An exposed beta strand beside a helix poses a double chemical problem: the strand offers backbone hydrogen bonds that demand precise alignment, while the surrounding side chains mix grease with charge. That is the site on our target, a bacterial zinc finger/thioredoxin putative domain-containing protein.

Target sequence: MSSETVMKWIEAGKSIATDPTIKVLCPVCQKTYLQVTDISNENNPSEIERQMLCNKCGAFNALRLTR

Starting minibinder, 82 residues: GEIEFSIRPEDFPFSRENPNQTVYIEFGKDPKTNEPLGVYIQIEIDRKDKTLEVEVYTDSGRIAEAEIDYEDGVTYRFRVRY

Structure prediction before any mutation:
């Protein structure tokens, strides 16, 4: 994993943390937009996991946000 | 290997009405197994205490950790060797 790819993930996280509908290219393959899915934590309902997945290359990262 | 990155904590959303809000940013986990894909980086931004923490993991466990009291408007740079 390169420094450039890490920075692209950080920039994606900034945008998607603010607005999960923002279209951001996959930091790894640059070929399609990340698919964003929010998962609730039943043990801590104020917390969500906002998943970012590239369905083309399988790259994946997540944010954990408190609402 | 070596990875460099920068974080400005105020670029992430905050809620003044919920000062305990925390943002985690995680890189390098396998979504099927929830295990590191080589190097795993966890970034934590705590709004109540205004702290920025970065942890780096490999198959051998946590190889680096840094925690700082951050100031608004400041960008912090990290260099990780593994």
């Amino acid at each position: 994993m390169s420094s450039e790819t890490v920075m692209k993930w950080i920039e994606a996280g900034k945008s998607i943390a603010t607005d999960p509908t923002i279209k951001v290219l996959c930091p790894v393959c640059q070929k399609t937009y990340l698919q964003v899915t929010d998962i609730s934590n039943e043990n801590n309902p104020s917390e969500i996991e906002r998943q970012m997945l590239c369905n083309k290359c399988g790259a994946f990262n997540a944010l954990r946000l408190t609402r | 290997g070596e990875i460099e990155f920068s974080i400005r904590p105020e670029d992430f959303p905050f809620s003044r009405e919920n000062p305990n809000q925390t943002v985690y940013i995680e890189f390098g986990k396998d979504p099927k197994t929830n295990e590191p894909l080589g190097v795993y980086i966890q970034i934590e931004i705590d709004r109540k205490d205004k702290t920025l923490e970065v942890e780096v993991y490999t198959d051998s466990g946590r190889i680096a950790e840094a925690e700082i009291d951050y100031e608004d408007g400041v960008t912090y740079r990290f260099r990780v060797r593994y």

All structures and binding outcomes here are computed, not measured. Initially, the binder's first strand lies against the target helix, and its second pairs with the target strand. Each candidate adds mutations to the running best. Target residues are marked as such; all others belong to the binder.

Q: What happens to affinity with E4N/F5Y/Q21Y? E4's backbone hydrogen-bonds to target S3, F5 rests against target V6, M7 and I10, and Q21 hydrogen-bonds to target T66.

A: Predicted affinity falls, so the starting design stays. No reliable complex emerges. Tyrosine's hydroxyl may suit F5's greasy surroundings poorly, but any of the mutations could be responsible.

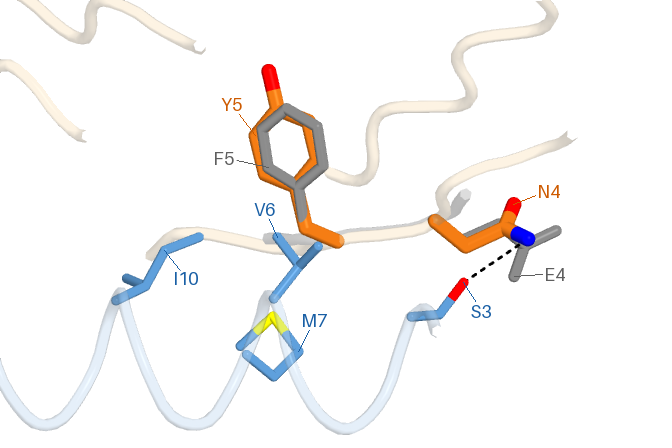
F5Y/E4N near target S3, V6, M7 and I10, with old side chains gray, new ones orange and target residues blue. Here and below, any dashes link polar atoms that lie close in one sampled model; the text follows the consensus of the predictions, so the two can differ.

Q: Should I worry that F5S/P13I/E26P might wreck binding? F5 covers the helix, P13 touches target A17, and E26 pairs with target A62 and salt-bridges target R64.

A: Yes, binding is predicted to worsen, and the candidate is dropped. Its placement is uncertain. Serine probably covers too little nonpolar surface, and proline lacks the backbone NH used in strand pairing.

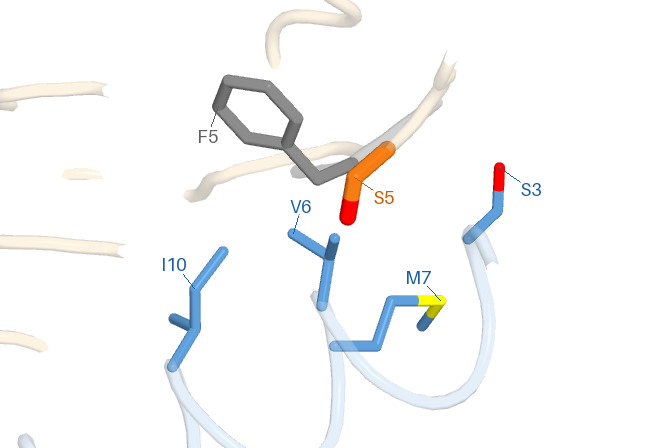
F5S beside target S3, V6, M7 and I10.

Q: How would binding shift with P19D/E26L/K29Y? P19 has no lasting contact, E26 holds target A62 and R64, and K29 grazes target F60.

A: It is predicted to strengthen greatly, making this the running best. L26 meets target F60 and N61, Y29 leans on target F60, and D19 stays free. The strand slides, so T22 replaces Y24 as backbone partner to target R64. Covering an aromatic ring with uncharged side chains plausibly outweighs the lost salt bridge.

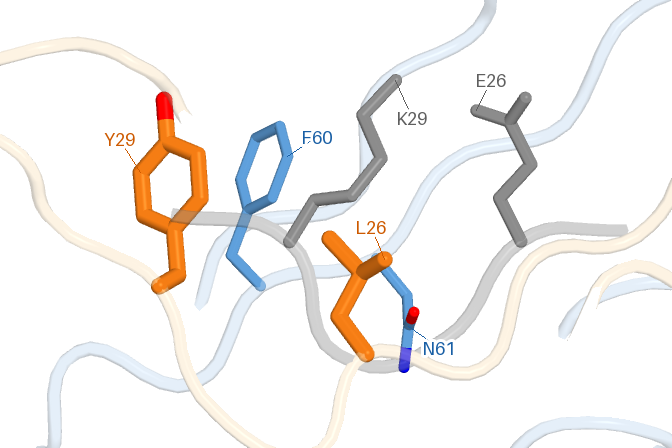
E26L/K29Y near target F60 and N61, with the old binder overlaid on the new pose.

Q: Does I3L/L26I/Y29I do anything to binding at all? I3 touches target V6, while L26 and Y29 share target F60.

A: Yes, it sharply weakens predicted binding and is discarded. With no dependable structure, we can only infer that shape matters alongside greasiness: isoleucine branches close to the backbone and offers no flat ring.

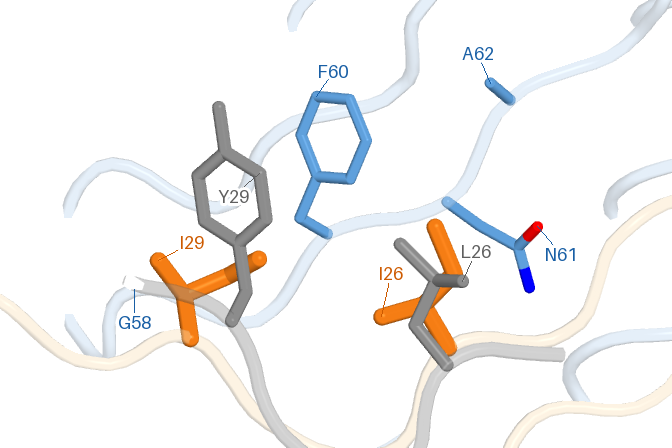
L26I/Y29I with target G58, F60, N61 and A62.

Q: Predict the consequence of V23T/Y24L/Q42E for target engagement. V23 touches target L63, Y24 bonds to target A62 and R64, and Q42 has no regular partner.

A: Probably stronger engagement, and this becomes the running best. L24 nestles against target I10 and L63, and E42 salt-bridges target R64. The pairing shifts again: Q21, T23 and I25 now meet the backbones of target T66, R64 and A62. A leucine spanning helix and strand, plus a complementary charge, could explain the gain.

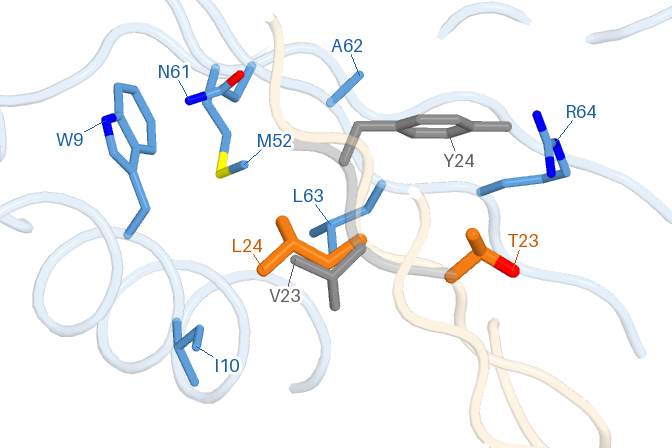
Y24L/V23T among target I10, A62, L63 and R64.

Q: Does T22Q/G28F/P31E damage binding? T22 lies against target L65, while G28 and P31 make no persistent contact.

A: It does; modelled binding suffers, and the running best stands. Q22 keeps target L65, F28 touches target M1, and E31 hydrogen-bonds to target S2. These contacts don't explain the decline, though the loop may miss glycine's flexibility.

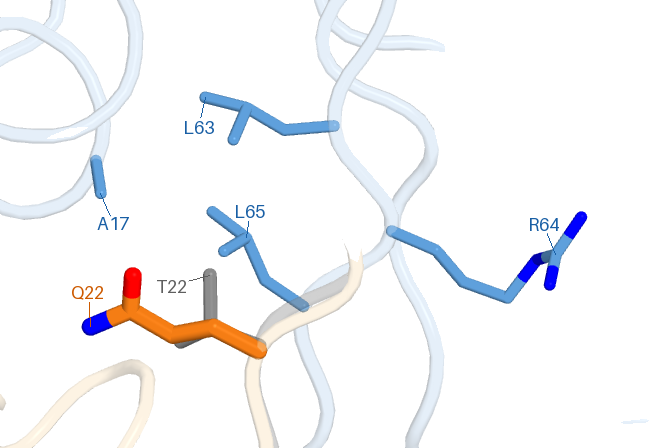
T22Q near target A17, L63, R64 and L65.

Q: What happens to affinity when D11E/T22Q/P31E is introduced? D11 salt-bridges target K14, T22 touches target L65, and P31 is unengaged.

A: Predicted affinity rises, giving a new running best. E11 keeps the salt bridge despite nearby target E11, and Q22 makes only glancing contacts. E31 hydrogen-bonds to target S2 and T5, while Y29 pairs with target M1's backbone. The previous candidate shares T22Q/P31E, so the difference lies in adding D11E, keeping G28, or both.

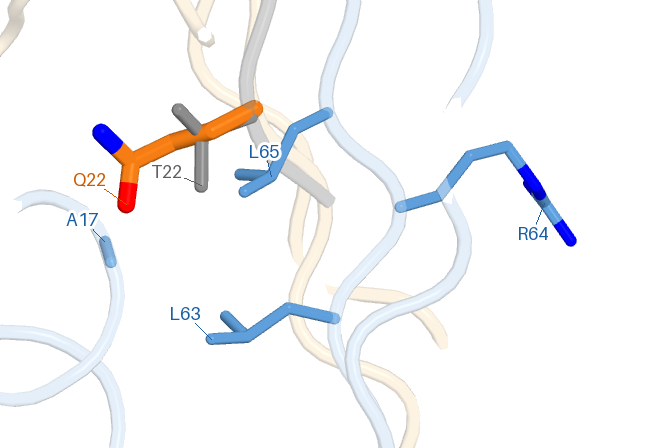
T22Q alongside target A17, L63, R64 and L65.

Q: Is F5R/E17A/N18H cause for worry? F5 sits on the helix, E17 salt-bridges target R50, and N18 touches target L65.

A: Yes, binding is predicted to worsen severely, with no convincing bound arrangement, so it is dropped. Putting charge on a greasy patch while removing a salt bridge is probably costly.

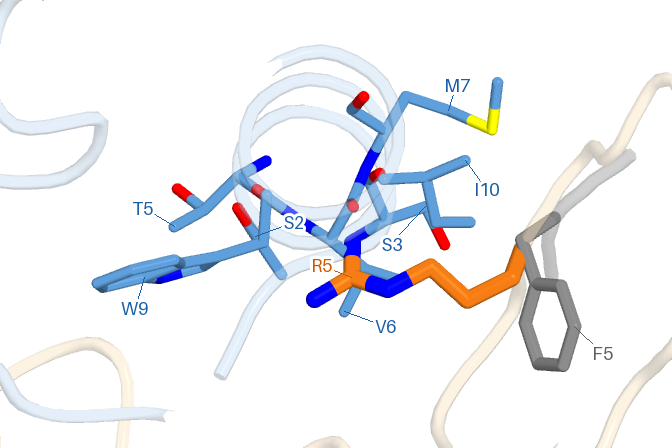
F5R near target V6, M7 and I10, with the candidate overlaid on the earlier pose.

Q: How would binding respond to P13I/Q21K/L26F? P13 touches target K14 and T18, Q21 pairs with target T66, and L26 meets target W9 and N61.

A: It would likely weaken greatly, so nothing carries forward. F26 additionally reaches target V6 and I10, but K21 and Y29 lose their backbone pairing. Extra packing apparently cannot compensate for loosening both ends of the strand.

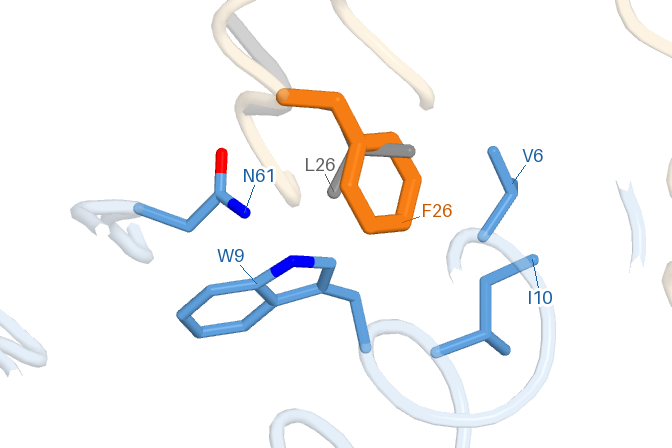
L26F with target V6, W9, I10 and N61.

Q: Does S6W/S15Q/N18H make any difference? S6 skims target M7 and I10, S15 touches target T18, and N18 touches target L65.

A: Yes, computed binding is much weaker, and the candidate is set aside. W6 meets target M7 and Q15 hydrogen-bonds to target T18, but H18 disengages and Y29 loses its bond to target M1. The larger side chains may disturb the overall fit.

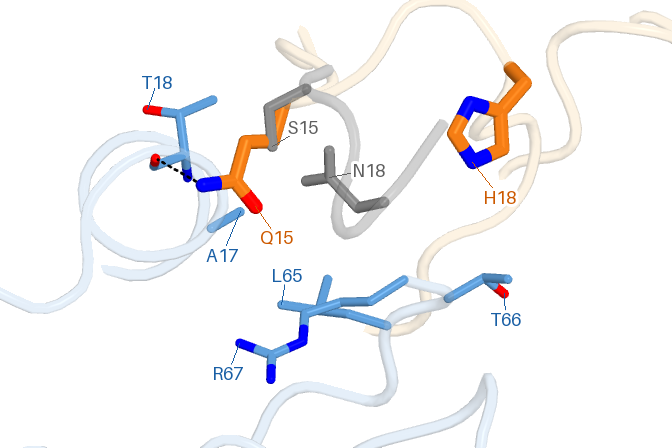
S15Q/N18H near target T18, L65, T66 and R67.

Q: What would you predict for P13A/I25A/N34H? P13 rests on target K14 and T18, I25 pairs with target A62 and touches target R64, and N34 brushes target C57.

A: Probably far weaker engagement, so the running best stays. H34 settles against target C57 and A25 keeps its backbone pairing, but both alanines give up packing. Backbone bonds seem to need support from side chains.

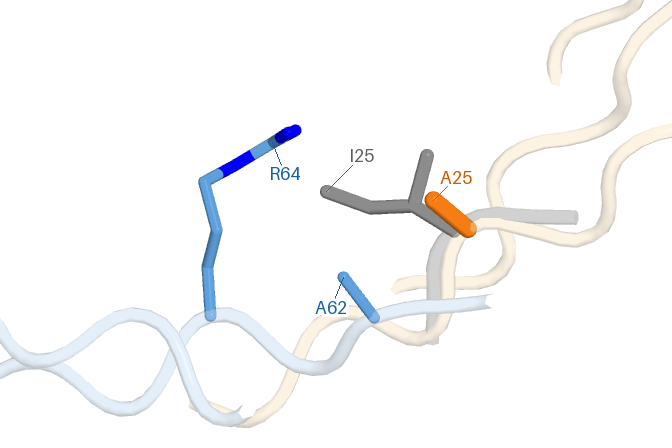
I25A beside target A62 and R64.

Q: Assess whether I3N/F12Y/D19T damages binding. I3 contacts target M1 and V6, F12 leans on target K14, and D19 grazes target T66 and R67.

A: It does; predicted binding suffers badly, and it is discarded. The binder docks differently, with Y12 hydrogen-bonding to target E49 and R64, and N3 and T19 unengaged. Losing a nonpolar contact while adding a hydroxyl may encourage the move.

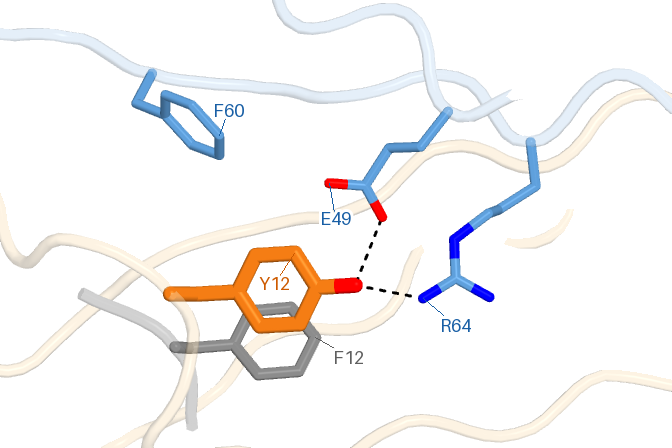
F12Y near target E49, F60 and R64, with the old binder overlaid on the new pose.

Q: Where does affinity go with E4N/Q21I/Q22L? The backbones of E4 and Q21 bond to target S3 and T66 respectively, while Q22 skims target A17, R64 and L65.

A: Predicted affinity falls steeply, leaving the running best unchanged. N4 keeps its bond and L22 contacts target L65, but I21 loses the pairing with target T66. As with Q21K, fraying at this end is a plausible cause.

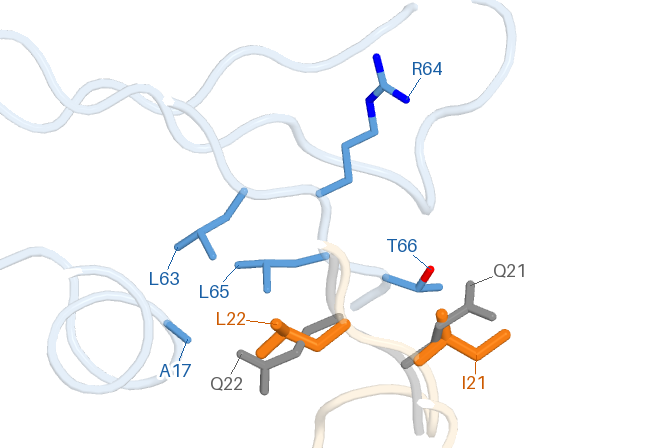
Q22L/Q21I with target R64, L65 and T66.

Q: Should I be nervous about F5Y/E17D/I25D? F5 covers the helix, E17 salt-bridges target R50, and I25 holds target A62 and R64.

A: Yes, binding is expected to be far worse, and the candidate is dropped without a trustworthy structure. Aspartate is a poor strand former at 25 and shortens the reach at 17. F5Y is again suspect but never tested alone.

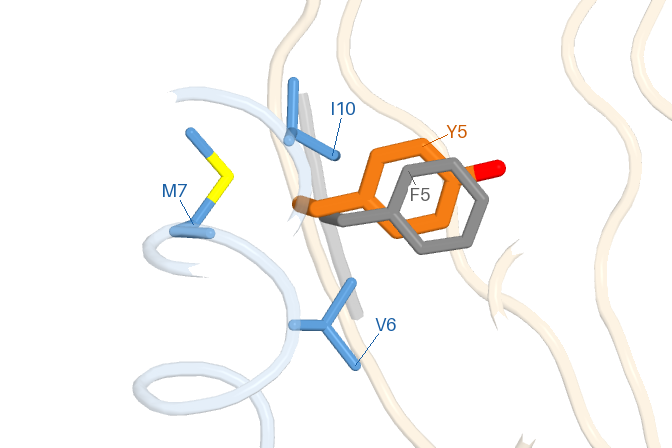
F5Y beside target V6, M7 and I10.

Q: How would binding change with P13L/L24P/I41V? P13 meets target K14 and T18, L24 spans target I10 and L63, and I41 scarcely reaches target M1.

A: It would likely weaken drastically, so these are not kept. No clear binding mode appears. Proline in the middle of the pairing strand may distort it while removing leucine's bridge.

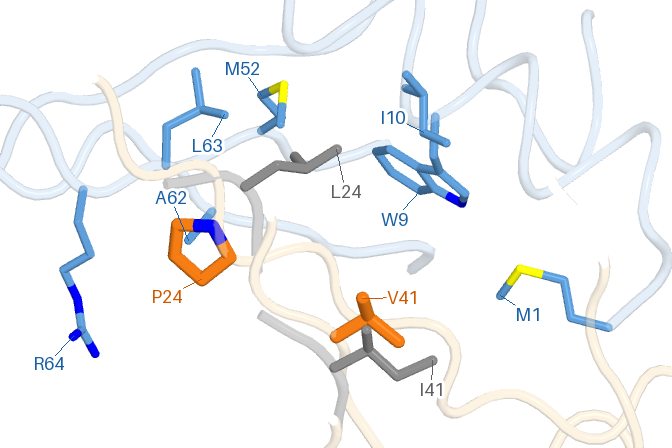
L24P/I41V among target M1, W9, I10 and L63.

Q: Does F12D/F14D/D19N affect binding at all? F12 lies along target K14, F14 brushes target T18, and D19 grazes target T66 and R67.

A: Yes, predicted binding drops a long way, and it is rejected. The binder sits differently, with none of the new residues in lasting contact. The phenylalanines may help shape their loop in ways aspartate cannot.

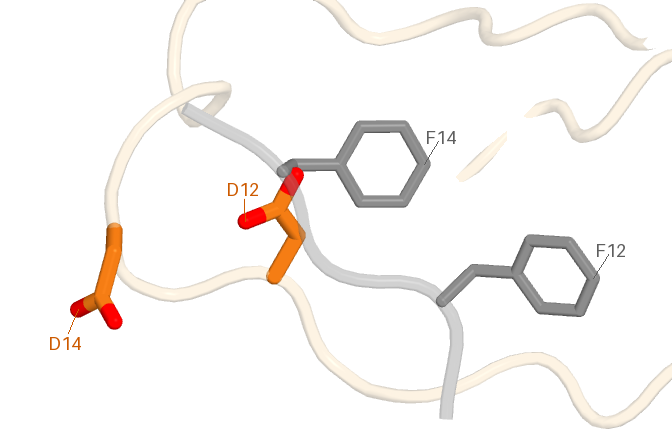
F12D/F14D, with the old binder overlaid on the new pose.

Q: Predict the effect of Q22I/L24A/G28L on engagement. Q22 lightly contacts target L65, L24 bridges target I10 and L63, and G28 just reaches target M1.

A: Probably much weaker engagement, so the running best holds. I22 rests on target L65 and L28 adds little, while A24 no longer reaches target I10. An unfilled gap is a likely cause, though replacing G28 may also hurt.

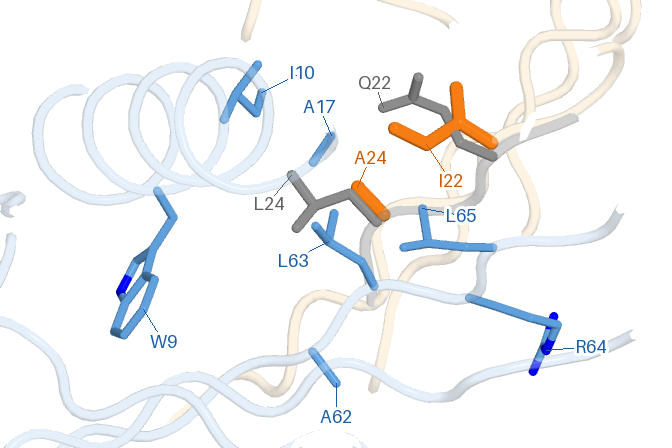
L24A/Q22I near target I10, A62, L63 and L65.

The overall best combines P19D/E26L/K29Y, V23T/Y24L/Q42E and D11E/T22Q/P31E. It has a confidently modelled interface and is predicted to bind far better than the start.

Final sequence: GEIEFSIRPEEFPFSRENDNQQTLILFGYDEKTNEPLGVYIEIEIDRKDKTLEVEVYTDSGRIAEAEIDYEDGVTYRFRVRY

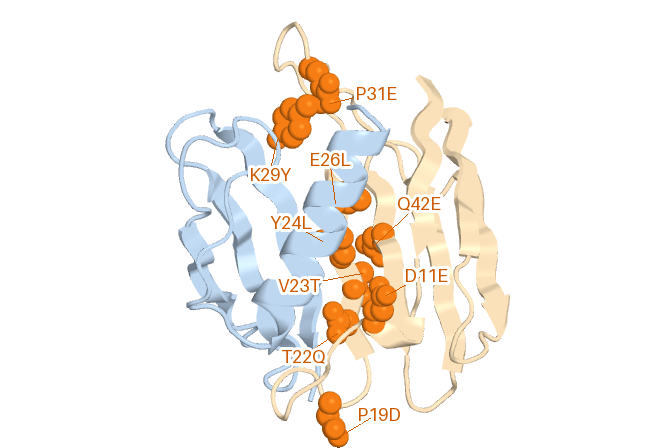
The whole final complex, with the target pale blue, the binder pale orange and side chains that differ from the start as orange spheres.

So what does this target want? Because mutations arrive in groups, individual preferences remain inferences. The predictions favor a well-aligned strand, with Q21, T23 and I25 pairing to target T66, R64 and A62. They also favor fitted nonpolar side chains: I3, F5 and I7 along the helix, L24 between target I10 and L63, L26 against target W9, and F27 against target F60.

Around that core, they favor acids at 11, 17 and 42 facing target K14, R50 and R64, and a hydrogen-bond acceptor at 31 near target S2 and T5. In the loops, they favor keeping aromatic F12, rigid P13 and flexible G28.

They disfavor polar replacements on the helix's greasy patch, proline or alanine in the pairing strand, and extra bulk that gains local contact at the expense of backbone hydrogen bonds.